# Designing a minibinder against CinA

The target is damage-inducible protein CinA from Alphaproteobacteria.

Target sequence: MTTNADDLIEHLTETGKTLCTVESCTGGLVFSTLTAVAGASAVLDRGFITYSNQAKQDMVGVTPETLARFGAVSQQTAAEMAKGGQKTAGTDLSVSLTGIAGPGGGTPDKPLGLVWISACSEDGRQITEHHQFSGDRQQIRQAACDAAIELLQKLSAG

Starting binder sequence: MSKIEKELEKLKQELHNLFIRLAYMQDKAESAGDYDNPYYKKNIAYYREEIEKTEKAIAELEKLQ

Predicted starting complex, target first:
Amino acid sequence: MTTNADDLIEHLTETGKTLCTVESCTGGLVFSTLTAVAGASAVLDRGFITYSNQAKQDMVGVTPETLARFGAVSQQTAAEMAKGGQKTAGTDLSVSLTGIAGPGGGTPDKPLGLVWISACSEDGRQITEHHQFSGDRQQIRQAACDAAIELLQKLSAG
Amino acid sequence: MSKIEKELEKLKQELHNLFIRLAYMQDKAESAGDYDNPYYKKNIAYYREEIEKTEKAIAELEKLQ
């Protein structure tokens, strides 16, 4: 049985595209999931684990203004994470994730389970979306990982 | 560099530093899960006020150019 990760790696291999990930709440789970696919080294360049606001700034160039105005879990931060990762790594595609996996960290405006995901393509297209996932910390992290892979499939098909 | 240009550069550096400090305090509040904590709330409000003041000072000097 093939997975979405298997299909993504196969497609990117066939089209000659490279990919990086920029992860916060998922802690490297997306990159790890993709490396489990045989042949992934033809596609995957690197994963950035931007777990703190400082790391988002240092590693992928998220601006302090964006973080201060919109917070780490926001459309703007996710978009900058993906664009910054793509620019730094020089890859055809990137995907970023920032969110609240719990058990704490939620607010009325940004509830537990909120995850922003952004994907960039070298042709200038970018899709940024959010999800409200249910479950415990591991379930939220896994759902975010699955959604990121689906978003990359969607972006790479167009 | 003119006197106005030097002052603008100084204010823009101060503004950048204020954003860094605000982002840091917000990160701490988020990690603690407690944006309503009076300590974090007070510091976040302070930095937002200082940012507003600095932005206004920059705008006024830019009118002189």

All structures and binding effects described here come from computation, and none has been measured.

## The middle of the binder's first helix

Trial 1 makes the mutation Q26->F in the first helix of the starting design, which serves as the current lead. That design has no reliably predicted position on the target, so no partners can be assigned to its Q26. Computed binding goes down. The variant cannot be placed reliably either, leaving no contacts to explain why the aromatic ring fares worse than the amide.

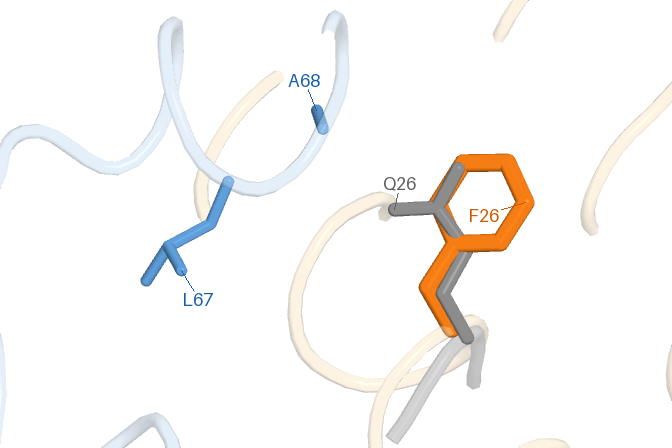
Binder mutation Q26->F near target L67 and A68, with the old side chain in gray, the new one in orange and target residues in blue. Dashes in these pictures mark polar contacts in a single prediction; the text counts only contacts that most of the models share.

Trial 2 applies F19->K/D27->S to the starting design, exchanging an aromatic ring for a positive charge and an acid for a small hydroxyl side chain. The pair is predicted to destabilize the complex. The binding mode remains uncertain, and the effects of the two mutations cannot be separated.

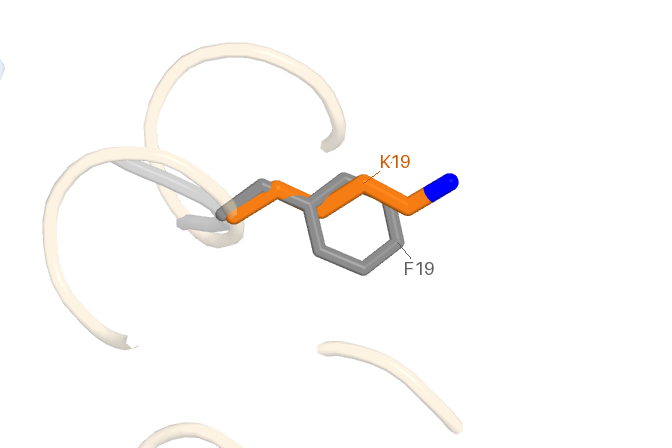
Binder mutation F19->K, with the old binder overlaid on the new pose and no target residue near enough to draw.

In trial 3, F19->R/A23->E/Q26->E puts charges along one face of the helix, at positions whose partners are unknown. Again, computed binding goes down and no dependable pose emerges. Charged groups are costly to remove from water, which may make this face harder to bury.

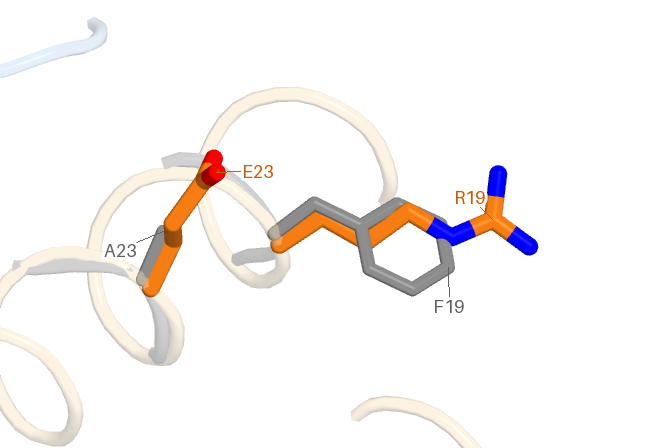
Binder mutations F19->R/A23->E, with the old binder overlaid on the new pose and no target residue in drawing range.

Trial 4 tests F19->D alone, replacing the ring with a short acid. This is predicted to destabilize the complex, whose geometry is still unresolved. Positive and negative charges at binder position 19 have now appeared in poorer variants, hinting that the hydrophobic ring is useful.

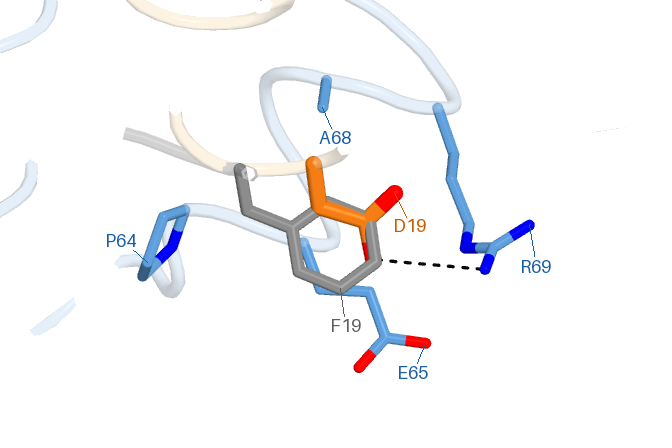
Binder mutation F19->D beside target P64, E65, A68 and R69.

Trial 5 introduces I20->Y/A23->T/Q26->V, again with no established contacts for the old residues. Computed binding goes down, and the starting design remains the current lead. With three mutations and no trustworthy pose, the cause is unclear.

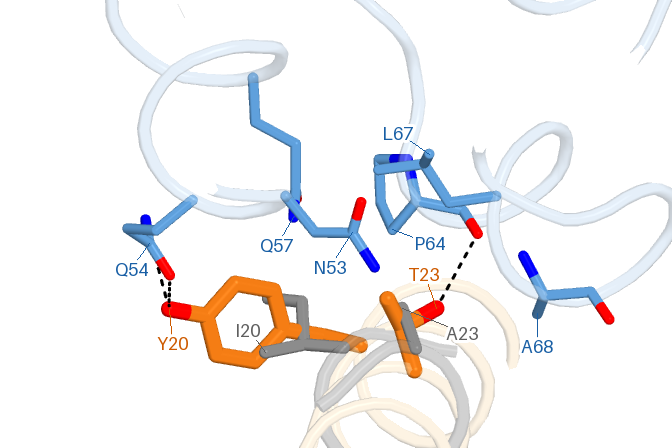
Binder mutations I20->Y/A23->T near target N53, Q54, Q57, P64, L67 and A68.

Trial 6 combines A23->V/E30->D, enlarging a small nonpolar residue and shortening an acid in the starting design. The pair is predicted to stabilize the complex and becomes the current lead. A well-defined pose now appears, with binder V23 resting against P64, L67 and A68 of a target helix, while binder D30 makes no lasting contact. Valine's extra methyl groups plausibly fit this nonpolar patch, although the trial does not isolate their effect.

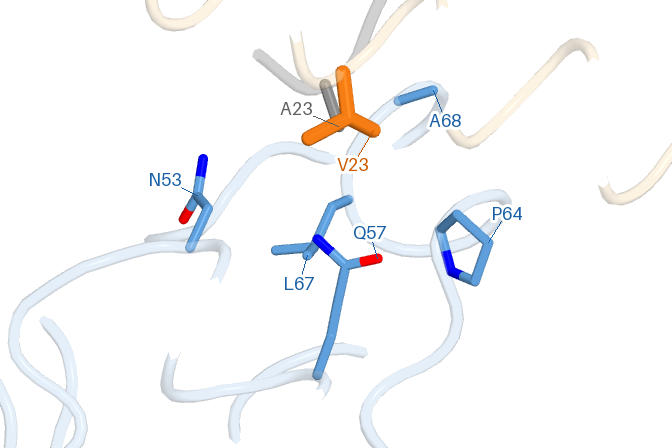
Binder mutation A23->V among target N53, Q57, P64, L67 and A68.

## Around target P64 and N53

Trial 7 makes H16->Y/I20->K, changing binder residues that lie against target P64. Computed binding goes up, and both mutations are carried forward. The new residues still touch P64, so the contacts alone do not explain the gain. Aromatic rings often pack well against proline, and lysine can offer its hydrocarbon stem while keeping its charge in water. Either could contribute.

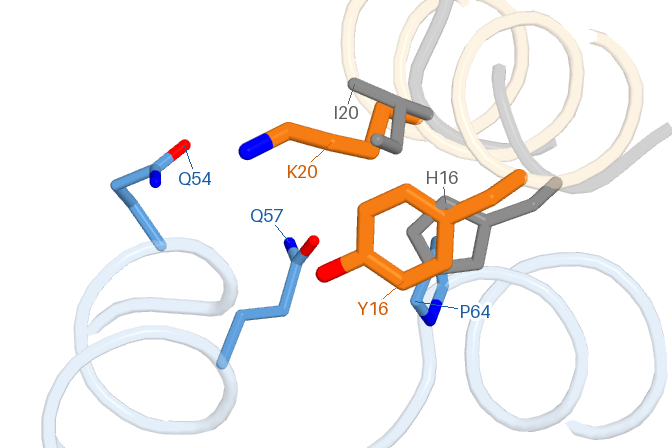
Binder mutations H16->Y/I20->K with target Q54, Q57 and P64.

Trial 8 is D27->P. In the current lead, binder D27 sits against target N53 and forms a hydrogen bond with it. The mutation is predicted to destabilize the complex greatly, and the variant has no reliable pose. Proline's side chain cannot form that bond, and its ring tends to disrupt a helix, so the interaction and the structure supporting it may both suffer.

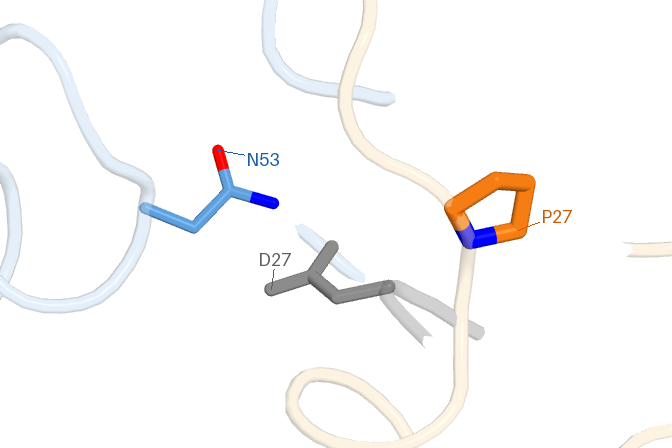
Binder mutation D27->P next to target N53.

Trial 9 brings together Y16->Q/F19->H/D27->E. Binder Y16 touches target P64, binder F19 spreads across target P64, E65, A68 and R69, and binder D27 bonds to target N53. Computed binding goes down sharply. The binder's position becomes uncertain once more. More polar residues at 16 and 19 may cover the proline poorly, and the longer acid may be misaligned with N53, but none can be singled out.

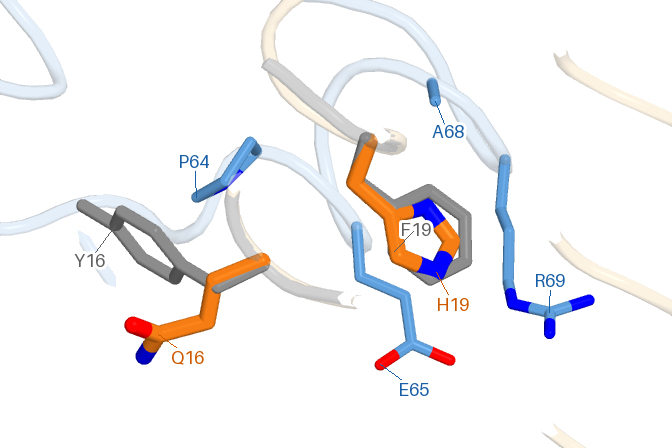
Binder mutations Y16->Q/F19->H near target P64, E65, A68 and R69, with the variant overlaid on the earlier design's pose.

## The binder's second helix and target R69

Trial 10 makes E55->D in the binder's second helix. The glutamate forms a salt bridge with target R69 but also lies close to the negatively charged target E65. Shortening it is predicted to stabilize the complex, and the variant becomes the current lead. Binder D55 keeps the salt bridge and is no longer close to E65, which suggests that it preserves the attraction while easing the repulsion. Binder V23 also shifts its contacts, gaining target N53 and losing P64.

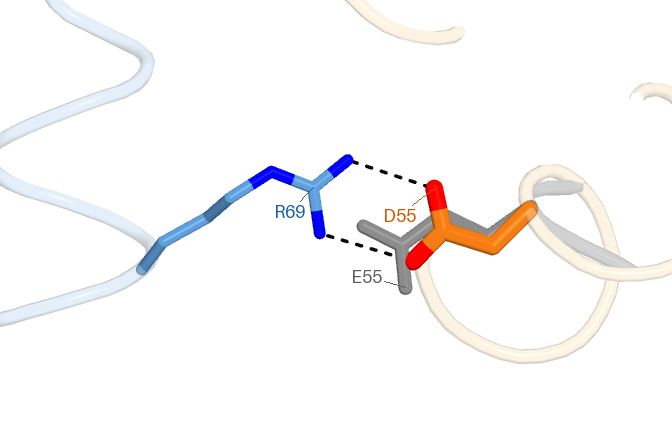
Binder mutation E55->D with target R69, the old binder overlaid on the new pose.

## Binder positions 19 and 23 and their neighbors

Trial 11 pairs Y16->E/V23->A. Binder Y16 lies on target P64, and binder V23 meets target N53, L67 and A68. Computed binding goes down by a large margin. The new E16 only grazes P64, and A23 gives up valine's packing, making a backbone hydrogen bond to N53 instead. Binder D27 loses its own bond to N53 and picks up a contact with target S52. Thinner nonpolar coverage and the rearranged bonding are both plausible causes.

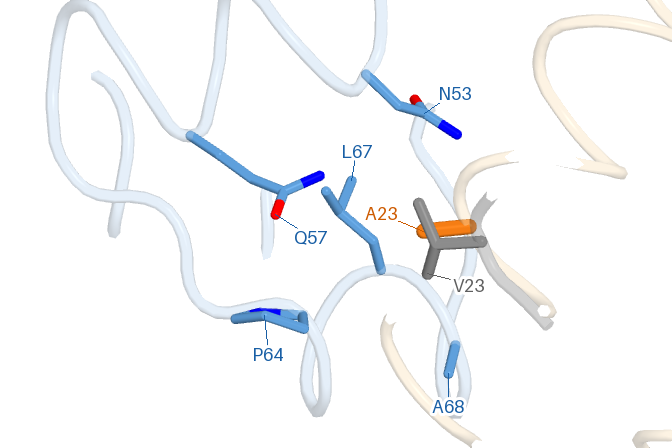
Binder mutation V23->A with target N53, Q57, P64, L67 and A68.

Trial 12 changes only F19->L, replacing the ring that spans target P64, E65, A68 and R69 with a branched aliphatic side chain. The predicted result is a strong destabilization of the complex, with no dependable pose. Leucine is also hydrophobic, so that property alone seems insufficient. The site probably needs the broad, flat shape of phenylalanine.

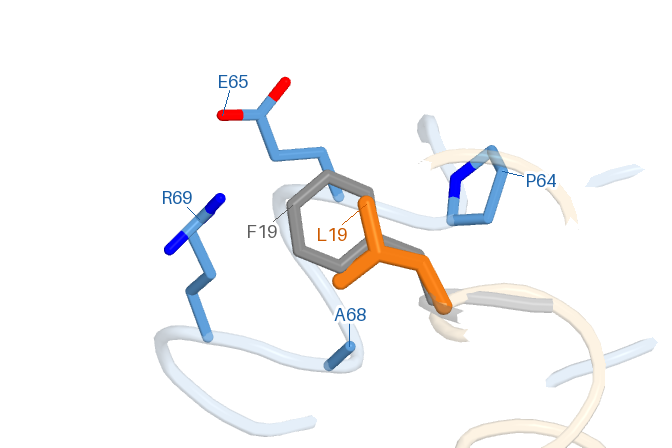
Binder mutation F19->L facing target P64, E65, A68 and R69.

In trial 13 the mutations are M1->R/V23->A. Binder M1 has no persistent contact with the target, whereas V23 touches target N53, L67 and A68. Computed binding goes down steeply. Binder R1 also stays clear of the target, and the rearrangement of trial 11 returns: A23 makes a backbone hydrogen bond to N53, while D27 loses its N53 bond and touches target S52. Although V23->A is not tested alone, the same pattern with different companion mutations suggests that valine's bulk matters.

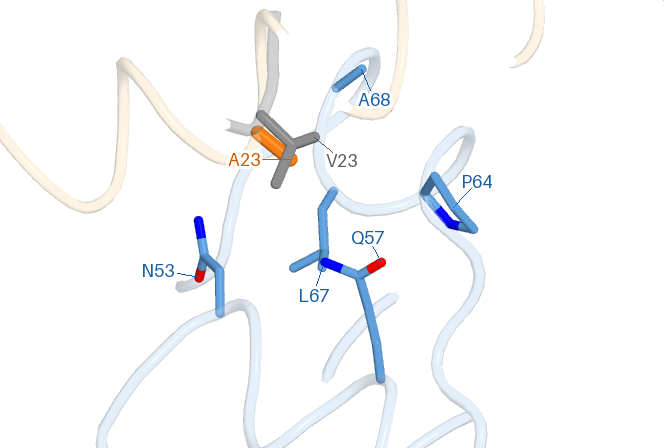
Binder mutation V23->A surrounded by target N53, Q57, P64, L67 and A68.

Trial 14 applies F19->I/L22->K. Binder F19 covers the target surface from P64 to R69, and binder L22 shares its contact with A68. These mutations are predicted to destabilize the complex severely, and the variant cannot be placed with confidence. Isoleucine may share leucine's shortcoming at position 19, while lysine brings a charge toward a nonpolar contact. Their separate costs are unknown.

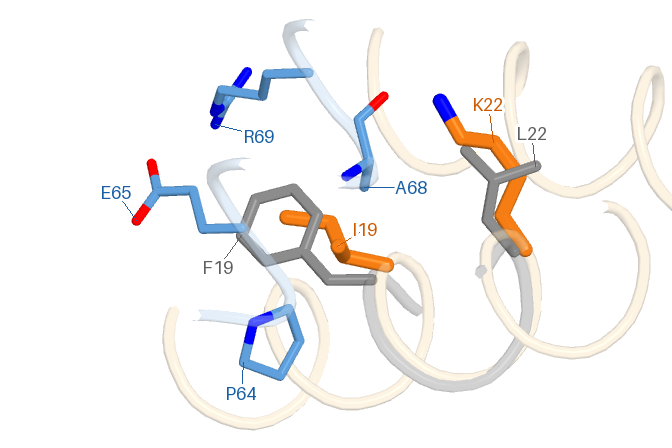
Binder mutations F19->I/L22->K near target P64, E65, A68 and R69, with the variant overlaid on the earlier design's pose.

Trial 15 tests F19->Y/D27->S. Binder F19 touches target P64, E65, A68 and R69, while binder D27 lies against target N53 and hydrogen-bonds to it and to the backbone of Q54. Computed binding goes down markedly, although a defined pose survives.

Binder Y19 keeps P64, E65 and A68 but loses R69, and the salt bridge from binder D55 to R69 disappears. Binder S27 retains only a hydrogen bond to N53, and V23 regains P64. The tyrosine hydroxyl may disturb the arrangement around R69, or serine may be too short to replace aspartate, and both could apply.

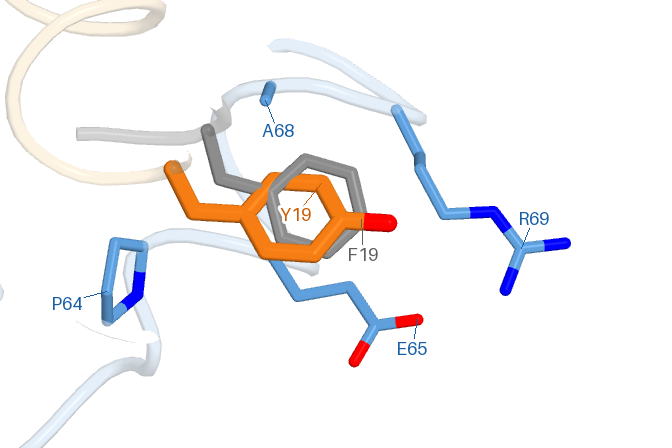
Binder mutation F19->Y against target P64, E65, A68 and R69.

## The margins of the interface

Trial 16 introduces Q26->M/N37->L/T54->V. Binder Q26 just brushes target L67, while N37 and T54, in the binder's second helix, have no lasting target contacts. The combination is predicted to stabilize the complex greatly, and all three mutations enter the current lead.

Binder M26 lightly touches target N53, L67 and G71, L37 and V54 still make no steady contact, and V23 regains target P64. These small changes do not readily explain so large a gain. Flexible, nonpolar methionine may suit the edge of the patch, and the other two mutations may help the binder hold its shape, but the credit belongs to the set.

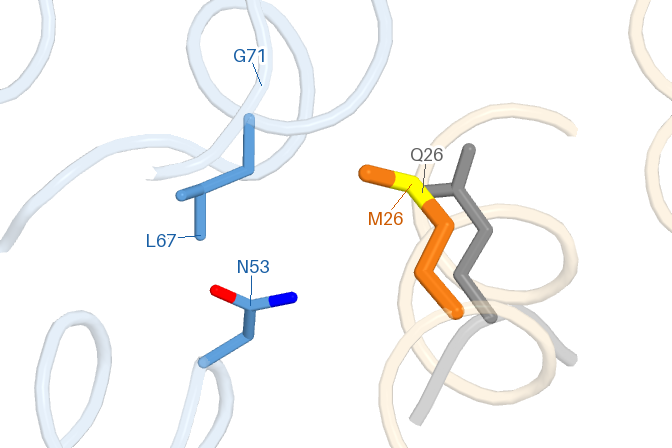
Binder mutation Q26->M near target N53, L67 and G71.

Trial 17 makes K20->D/V23->Q. Binder K20 rests on target P64, and V23 nestles among target N53, P64, L67 and A68. Computed binding goes down drastically, and the pose becomes unreliable. Aspartate lacks the long hydrocarbon stem of lysine, and glutamine puts a polar amide where a compact nonpolar group sat. Either could spoil the packing around P64.

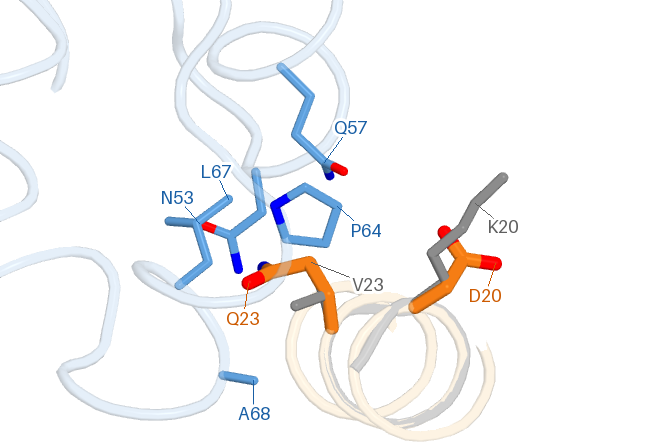
Binder mutations K20->D/V23->Q near target N53, Q57, P64, L67 and A68, with the variant overlaid on the earlier design's pose.

Trial 18 is L15->K, at a binder residue that only skims target R69. It is predicted to destabilize the complex, so the current lead stands. Binder K15 grazes target E65 without forming a salt bridge. Binder M26 gains a contact with target A68, but F19 loses R69, and D27 loses its hydrogen bonds to the backbone of target N53 and Q54. These distant changes suggest that a marginal residue can alter how the whole helix sits.

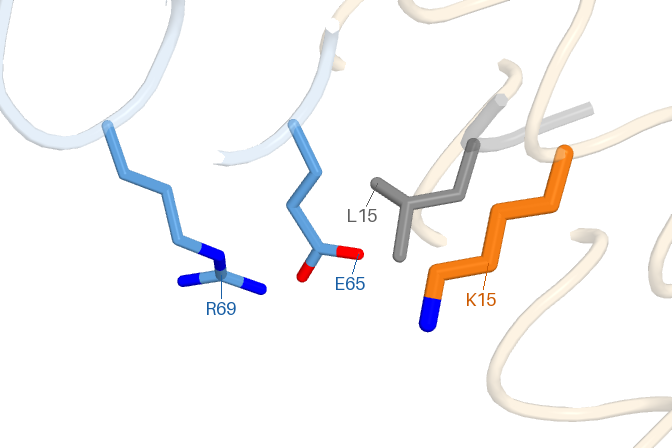
Binder mutation L15->K with target E65 and R69.

## What the target wants from a binder

The best design overall comes from trial 16 and carries H16->Y/I20->K/A23->V/Q26->M/E30->D/N37->L/T54->V/E55->D. It has a confidently modelled interface and is predicted to bind far more strongly than the starting design.

Final binder sequence: MSKIEKELEKLKQELYNLFKRLVYMMDKADSAGDYDLPYYKKNIAYYREEIEKVDKAIAELEKLQ

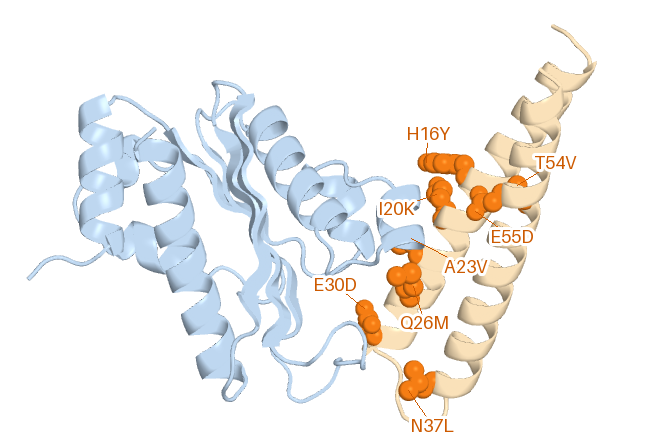
The whole final complex, with the target in pale blue, the binder in pale orange and side chains that differ from the start as orange spheres.

The predictions favor a binder helix that covers the nonpolar patch formed by target P64, L67 and A68. At its center, binder position 19 needs a broad aromatic side chain, with phenylalanine preferred, and position 23 needs a compact hydrophobic one such as valine. Around them, binder Y16 and K20 supply a ring and a long hydrocarbon stem against P64, and L22 covers A68. Binder M26, L37 and V54 are favored as a group.

Short acids are favored on either side of this patch. Binder D27 hydrogen-bonds to target N53 and to the backbone of N53 and Q54, while binder D55 pairs with target R69 and stays clear of target E65.

The predictions argue against leucine or aspartate at binder position 19, proline at 27, lysine at 15 and the longer acid at 55. With less certainty, because the mutations come in combinations, they also disfavor shrinking V23, replacing D27 with serine or glutamate, and adding polar groups where the binder covers the nonpolar patch.